Tuning a minibinder against molybdopterin converting factor

The target is subunit 2 of molybdopterin converting factor from Actinomycetaceae.

Target sequence: MIFDVKITEKPLADPSSSPGIADIPATSGARVVFNGCVRNHDGGQGVTHLIYSAHPEAEKFLIKAVRDAIQFSLPEGEGALSSEVAGDNAESLDAVFVRHRIGRLEIGETALLVVVDAPHRAAAFKVSTEIVDQIKAQVPIWKDQYFSDGSNHWSNCP

Starting minibinder, 66 residues: SPDIYILDFTQRVSEEDREETLAFVKEIFAELFENEGIAEMDAKLSDDIISIRVVFDDDPRLRLSN

Backbone model:
């Protein structure tokens, strides 16, 4: 299984730019890609950019959050911790790739990228969704939104 | 206002299994997002690959229903 989980200041590229996850496995595997993007909030007041800040140990928390998500989602009897006798291989994941970007992001840029490849689609969905939930629950990353409204709005003048 | 979330599902399927797979994925998305803001859903079939993209206006609940 590929396990590649990092925080980065670099723009998040297409999942295909990551080693070992460029293509769906040649088998009947499934891929779920979760992409959290910076949005211009509603048409009334435009967001120009966001700044993501992270605790110095945030990457350790990110790695832990992803591992917890895998353990929580896998297995009803298919856990990495125990193998069923001659049953299906207990490990149902081919790859887990996670990037959280920090620093300045423009509208439309990716802040969070989660890629899960698995032999079975149910595992791919369970793990990818749980990864997002555990990241939001555990990882000390904050965002600050900046607006482009007229003069003085920046300094709290409506 | 929440961030935009995009979920892409891709699976290699036989021609016989394409309709069943599409129905299955649509049902999963319907269960996950009963009251959530799905802005759009797009499905593509190409050769032996099915690809489904879902765009959310809000932070979705991403657990499969259980």
């Amino acid at each position: 299984m590929i396990f590649d989980v990092k925080i980065t200041e670099k723009p998040l590229a297409d999942p295909s730019s990551s080693p070992g996850i460029a293509d769906i496995p040649a088998t009947s595997g499934a891929r779920v890609v979760f992409n959290g993007c910076v949005r211009n909030h509603d048409g009334g007041q435009g967001v120009t950019h966001l700044i993501y800040s992270a605790h110095p140990e945030a990457e350790k928390f990110l790695i832990k959050a992803v591992r917890d998500a895998i353990q929580f989602s896998l297995p009803e009897g298919e856990g990495a911790l125990s193998s069923e006798v001659a049953g299906d291989n207990a490990e149902s994941l081919d790859a887990v790739f996670v990037r959280h970007r920090i620093g300045r992001l423009e509208i439309g840029e990716t802040a969070l990228l989660v890629v899960v490849d698995a032999p079975h689609r149910a595992a791919a969905f369970k793990v990818s969704t749980e990864i997002v939930d555990q990241i939001k629950a555990q990882v000390p990353i904050w965002k600050d939104q900046y607006f482009s409204d007229g003069s003085n709005h920046w300094s709290n003048c409506p | 206002s929440p961030d935009i979330y995009i979920l892409d599902f891709t699976q290699r399927v036989s021609e016989e299994d394409r309709e069943e797979t599409l129905a299955f994925v649509k049902e999963i998305f319907a269960e996950l997002f009963e009251n959530e803001g799905i802005a759009e859903m797009d499905a593509k079939l190409s050769d032996d690959i099915i690809s489904i993209r879902v765009v959310f206006d809000d932070d979705p609940r991403l657990r499969l229903s259980n």

Every structure and every effect on binding described here comes from computation, not from an experiment.

Applied to the starting binder, I6T is predicted to be neutral for binding. Binder Ile6, in the first strand, makes a backbone-to-backbone hydrogen bond with target Asn35, and threonine keeps it. That bond needs no particular side chain, which probably explains the tolerance. The starting sequence remains the working design, the one each new mutation is added to and compared with.

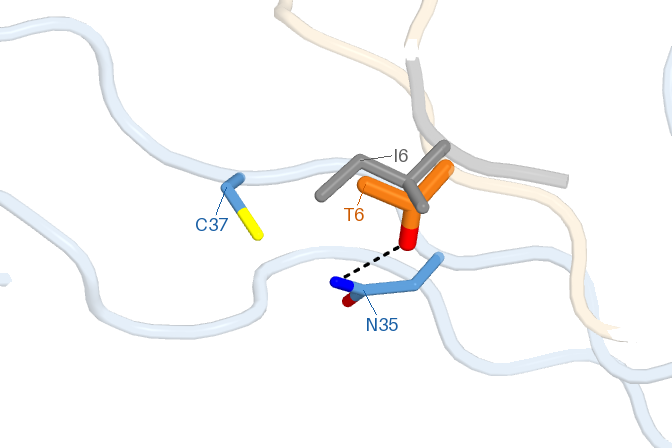
I6T beside target Asn35 and Cys37, with the old side chain gray, the new one orange and target residues blue. These views use one predicted model apiece and draw its polar contacts as dashes; the text goes by what most predictions agree on, which may be fewer bonds.

Binding-wise, the L62W variant is computed to be essentially unchanged. Binder Leu62 sits in a loop against target Phe34 and Val132, and tryptophan covers the same hydrophobic pair. The larger side chain brings no evident advantage, so leucine stays.

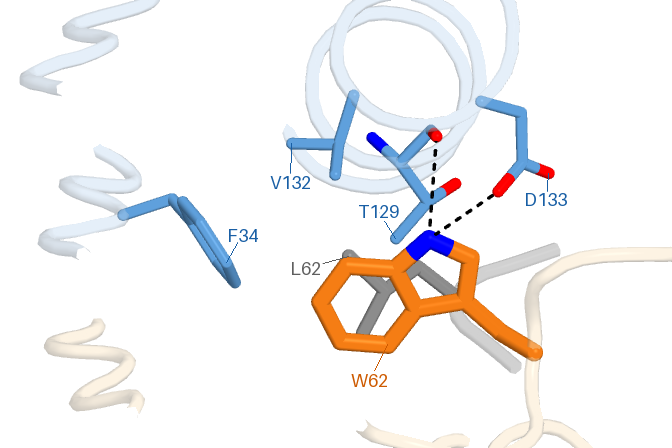
L62W with target Phe34, Thr129, Val132 and Asp133.

The F9M change seems to hurt predicted binding badly. From the first strand, binder Phe9 nestles against target Ala30, Arg121 and Phe125, but with methionine the binder cannot be placed reliably. Both residues are hydrophobic, so the flat, rigid ring may be what matters. Phe9 is retained.

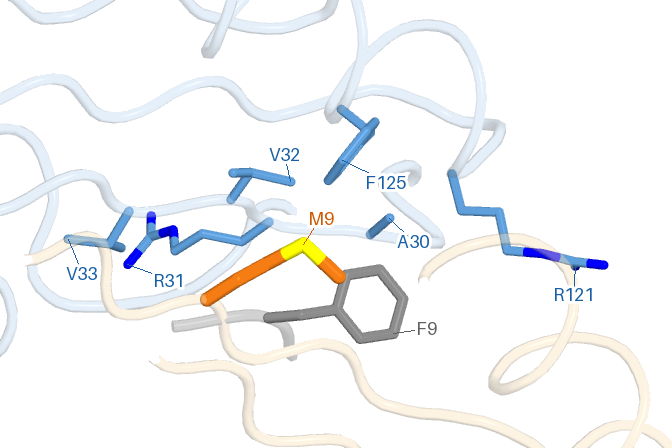
F9M among target Ala30, Val32, Arg121 and Phe125.

Variant I4V behaves in the model as the working design's equal. Valine preserves this strand position's backbone hydrogen bond to target Cys37 and its contact with target Arg39, suggesting that isoleucine's extra carbon is dispensable. New contacts elsewhere, including a salt bridge from binder Arg61 to target Asp133, bring no net gain, and the mutation is dropped.

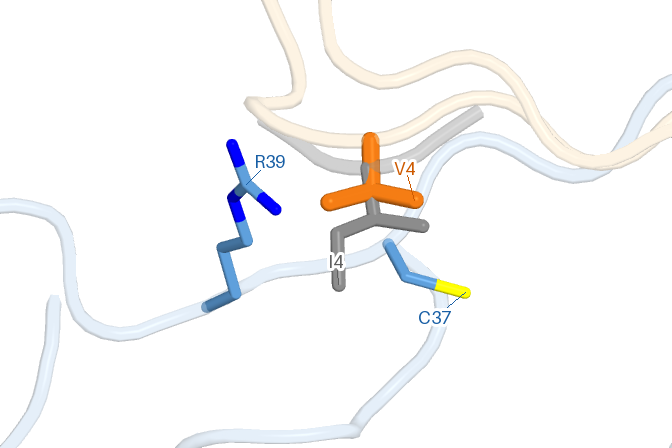
I4V next to target Cys37 and Arg39.

With L7E, the binder is expected to hold the target less tightly. Binder Leu7, in the first strand, lies against target Val32, Phe34 and Phe125. The variant's position is too uncertain to read contacts from, but a charged carboxylate would plausibly be costly on so greasy a patch. Leucine stays.

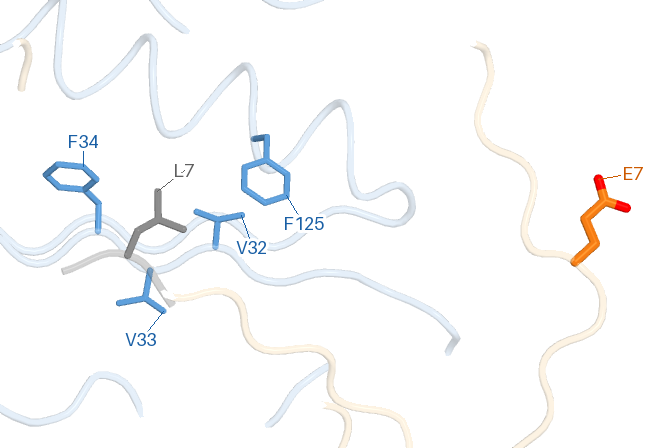
L7E, overlaid on the earlier design's pose, with target Val32, Val33, Phe34 and Phe125.

P2N is predicted to make little difference to binding. Binder Pro2, in the loop before the first strand, only grazes target Arg39. Asparagine also brushes target Asp42, Lys143 and Gln145, but these contacts are apparently too light to matter, and proline is kept.

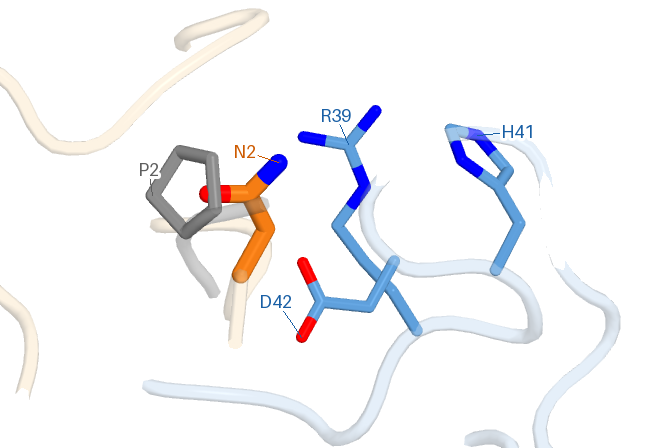
P2N near target Arg39, His41 and Asp42.

In modelled binding, the Q11E variant is about unchanged. Binder Gln11, in the first strand, touches target Ala30 and hydrogen-bonds to target Arg121, while glutamate leans on that arginine and forms a salt bridge. Binder Arg12 also gains hydrogen bonds to the target's backbone. The contacts do not explain why these additions bring no benefit, and Gln11 stays.

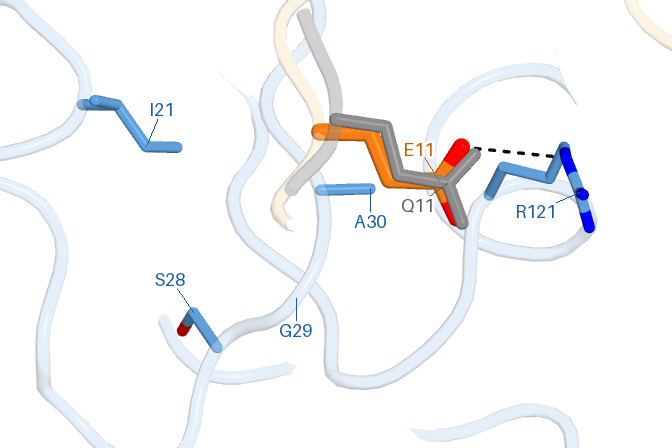
Q11E with target Ser28, Gly29, Ala30 and Arg121.

The D8Q change appears to hurt computed binding and is discarded. Binder Asp8 pairs its strand backbone with target Val33, and the glutamine variant has no dependable placement. Glutamine could in principle make the same bond, so this contact does not account for the loss.

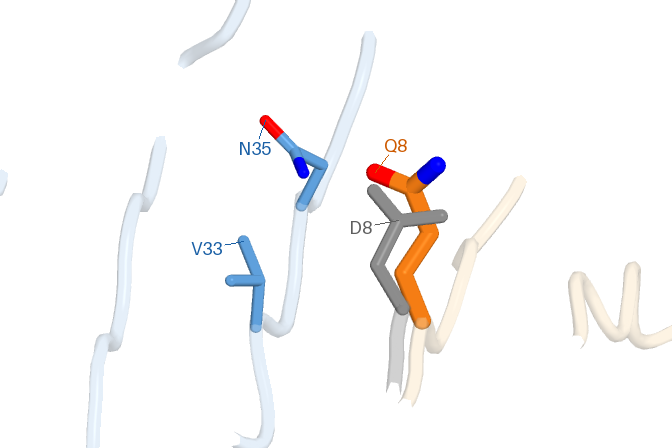
D8Q beside target Val33 and Asn35.

Variant D3L behaves as an improved binder in the predictions. Binder Asp3, early in the first strand, forms a salt bridge with target Lys143. Leucine gives that up and settles against target Gly36, Cys37, Val38 and Ala111. The binder's tip also engages, with Ser1 hydrogen-bonding to target Arg39 and Asp42, and Pro2 pairing with the backbone of that arginine.

A salt bridge competes with water for both of its partners, so covering a nonpolar patch may be worth more here than matching a charge. D3L joins the working design.

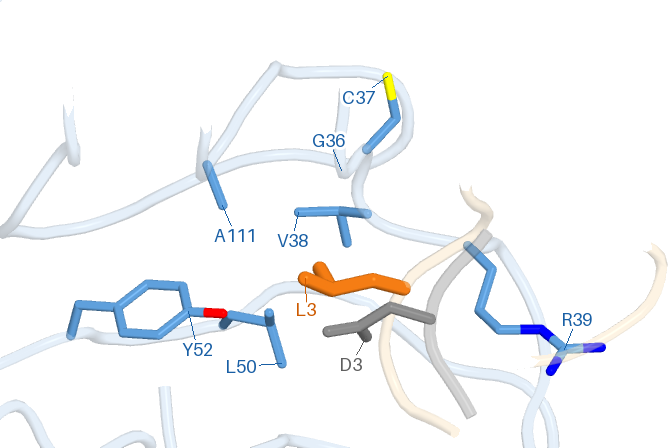
D3L among target Gly36, Cys37, Val38, Leu50, Tyr52 and Ala111.

With Y5P, F9L and L64F together, the binder is predicted to bind less avidly. In its first strand, Pro5 keeps tyrosine's contact with target Phe34 but loses Gly36, and Leu9 keeps target Phe125 but loses Arg121. In a binder loop, Phe64 reaches target Thr129, where leucine had no stable partner. Thinner packing along the strand may outweigh that gain, though no single mutation can be blamed. None is kept.

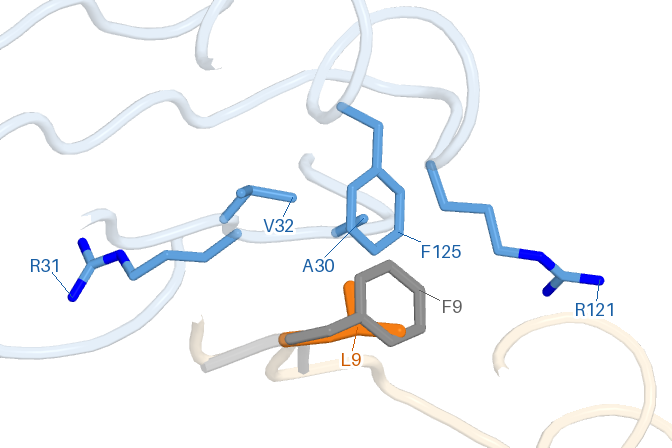
F9L with target Ala30, Val32, Arg121 and Phe125.

Applied together, F9H, L32K and P60A are predicted to be highly detrimental to binding. In the working design, Phe9 meets target Arg121 and Phe125, Leu32 of the first helix skims target Thr129, and loop residue Pro60 rests on target Phe34. The variant yields no trustworthy arrangement and is rejected. Losing Phe9 is a reasonable suspect given F9M, but the effects cannot be separated.

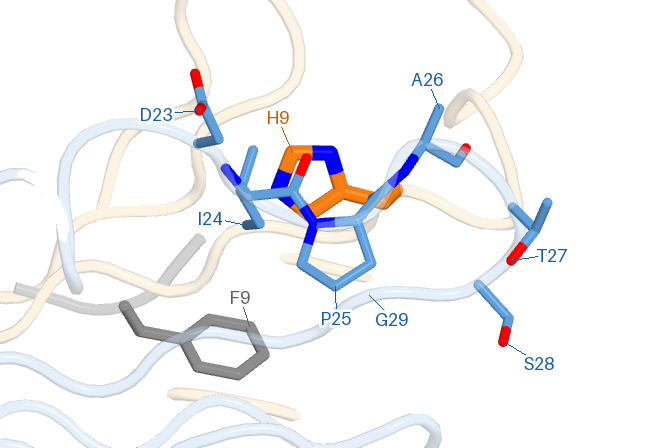
F9H, overlaid on the earlier design's pose, with target residues Asp23 through Gly29.

Binding-wise, the D57L variant is modelled as unchanged. Either residue at this binder loop position makes only glancing contact with target Arg39, so leucine probably has little to bury itself against. Neighboring binder Asp58 loses its salt bridge to that arginine at no apparent cost. Asp57 stays.

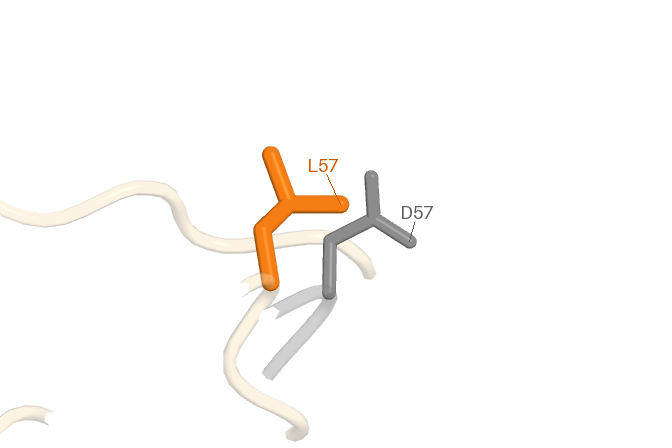
D57L, with no target residue near enough to draw.

The L3K change seems to hurt predicted binding. In place of leucine's contacts with target Gly36, Cys37, Val38 and Ala111, binder Lys3 lies alongside target Lys143, bringing two positive charges together. Lost nonpolar packing is a likely cause, perhaps compounded by repulsion, and the mutation is dropped.

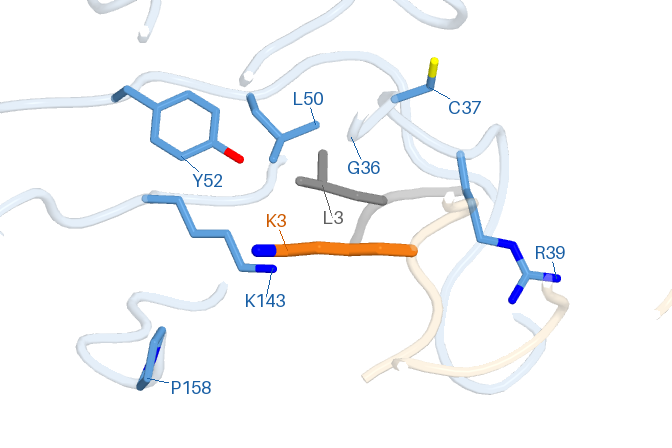
L3K with target Gly36, Cys37, Leu50, Tyr52 and Lys143.

Variant L3T behaves as a compromised binder in the model. Binder Thr3 hydrogen-bonds to target Lys143 but does not reproduce leucine's packing. Aspartate, lysine and threonine all turn to that target lysine, and all fare worse than leucine despite their different charges. This points to hydrophobic coverage as what position 3 needs, and Leu3 stays.

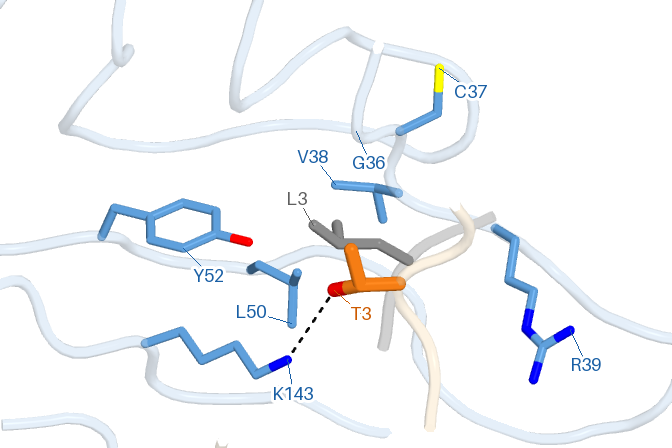
L3T with target Gly36, Cys37, Val38 and Lys143.

With P2L, L7P and F9R, the predictions suggest the binder may well bind far less avidly. In the working design, Pro2 pairs with the backbone of target Arg39 and rests against target Leu50, Lys143 and Gln145. Binder Leu7 covers target Val32 and Phe34, and binder Phe9 meets target Arg121 and Phe125. The variant cannot be positioned with any certainty, so its contacts are unknown.

Proline lacks a backbone amide hydrogen and tends to disrupt strands, while arginine at position 9 would put a positive charge near target Arg121. Either could contribute, as could the loss of Pro2, and all three mutations are discarded.

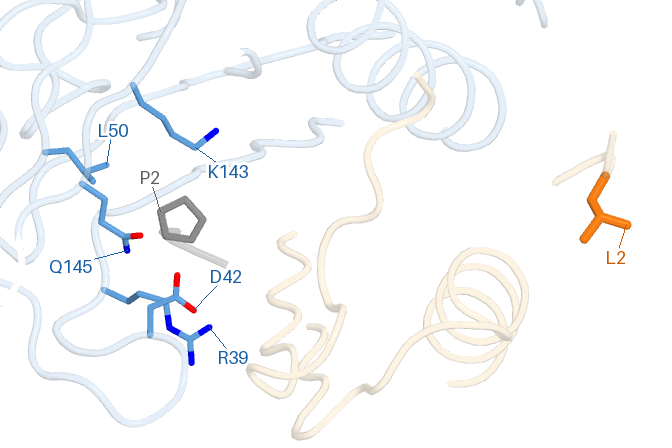
P2L, overlaid on the earlier design's pose, with target Arg39, Asp42, Leu50, Lys143 and Gln145.

Applied to the working design, F24E is predicted to be beneficial for binding. Binder Phe24, in the first helix, lies against target Arg121, and glutamate replaces that contact with a salt bridge. Binder Val25 now touches the same arginine, while the backbones of binder Asp57 and Pro60 gain hydrogen bonds to target Arg39 and Lys136, respectively. Binder Asp58 gives up its salt bridge to target Arg39.

Arginine has a charged tip on a hydrocarbon stem, so an acid beside a small nonpolar residue may suit it especially well. F24E is carried forward with D3L.

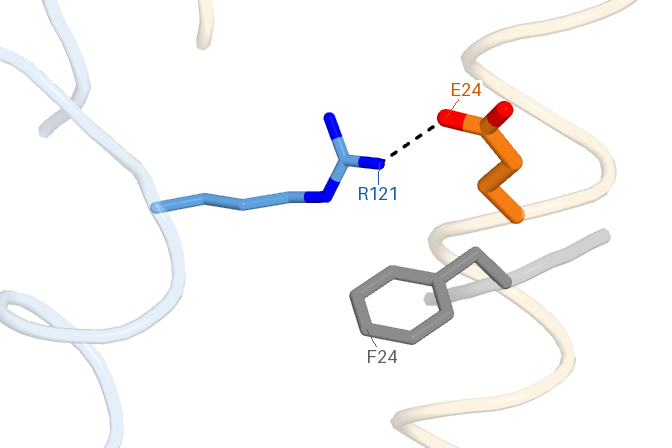
F24E beside target Arg121.

Binding-wise, the variant combining I6T, I49V and R61K is computed to be improved. Binder Thr6 keeps the backbone bond to target Asn35. Position 49, in the binder's third strand, has no lasting target contact before or after. Binder Lys61, in a loop, just reaches target Asp133, where arginine had no consistent partner.

These small differences do not explain the gain. I6T is neutral alone in the starting binder, and no mutation can be singled out here. All three enter the working design.

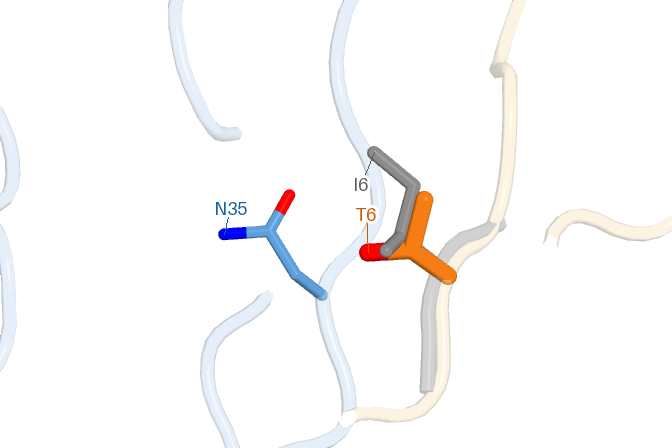
I6T beside target Asn35.

The combined P2A, Y5E and Q11L change seems to hurt predicted binding. Binder Ala2 keeps the backbone pairing with target Arg39, but exchanges proline's packing against target Asp42, Leu50, Lys143 and Gln145 for a contact with Val47 and a hydrogen bond to Gln145. In the strand, binder Glu5 still touches target Phe34 and gains a salt bridge to target Lys136, but loses Gly36. Binder Leu11 leans on target Arg121 without glutamine's hydrogen bond.

Binder Asp59 meanwhile loses its own salt bridge to target Lys136, so the new bridge may simply replace an old one while packing is given up. The mutations cannot be judged separately, and none is kept.

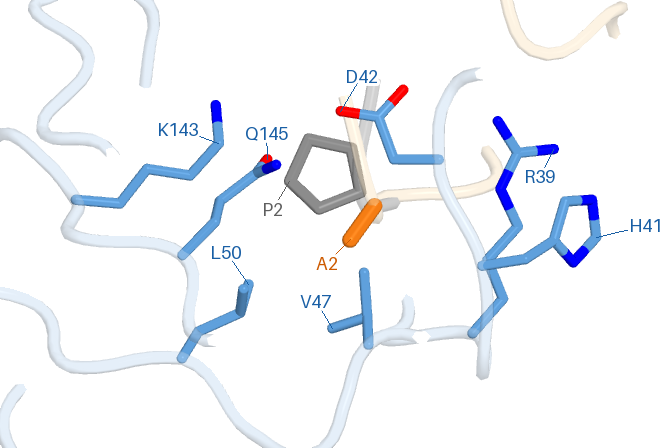
P2A with target Arg39, Asp42, Val47, Leu50, Lys143 and Gln145.

The best design overall carries D3L, I6T, F24E, I49V and R61K. It is predicted to bind far better than the starting binder, and its interface is modelled with confidence.

Final sequence: SPLIYTLDFTQRVSEEDREETLAEVKEIFAELFENEGIAEMDAKLSDDVISIRVVFDDDPKLRLSN

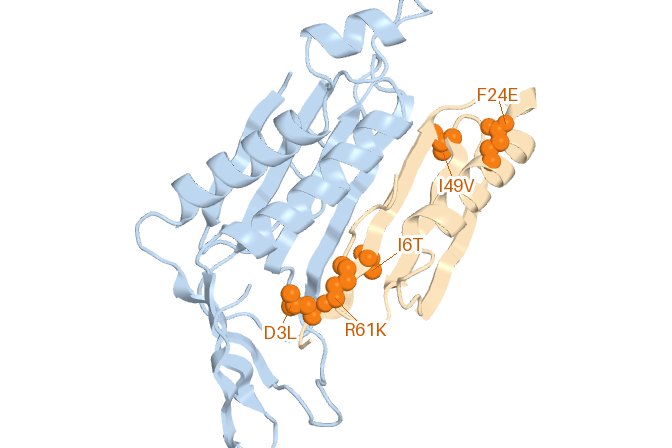
The whole final complex, with the target pale blue, the binder pale orange and the side chains that differ from the start as orange spheres.

The predictions favor a binder whose first strand pairs with the target's backbone, with positions 4, 6, 8 and 10 bonding to target Cys37, Asn35, Val33 and Arg31. Positions 4 and 6 tolerate the smaller branched residues valine and threonine, respectively, while Asp8 is preferred over glutamine for reasons the contacts leave open. The side chains in between supply nonpolar packing: Leu3 against target Val38 and Ala111, Tyr5 against Phe34 and Gly36, Leu7 against Val32 and Phe34, and Phe9 against Arg121 and Phe125.

Around that strand, the predictions favor an acid at binder position 24 to meet target Arg121, and accept either glutamine or glutamate at position 11. Leucine is enough at position 62 to cover target Phe34 and Val132. They argue against polar or charged residues at position 3, an acid at position 7 and, above all, replacing Phe9, since every design without it fares worse. Prolines within the strand also look risky, though they appear only alongside other mutations.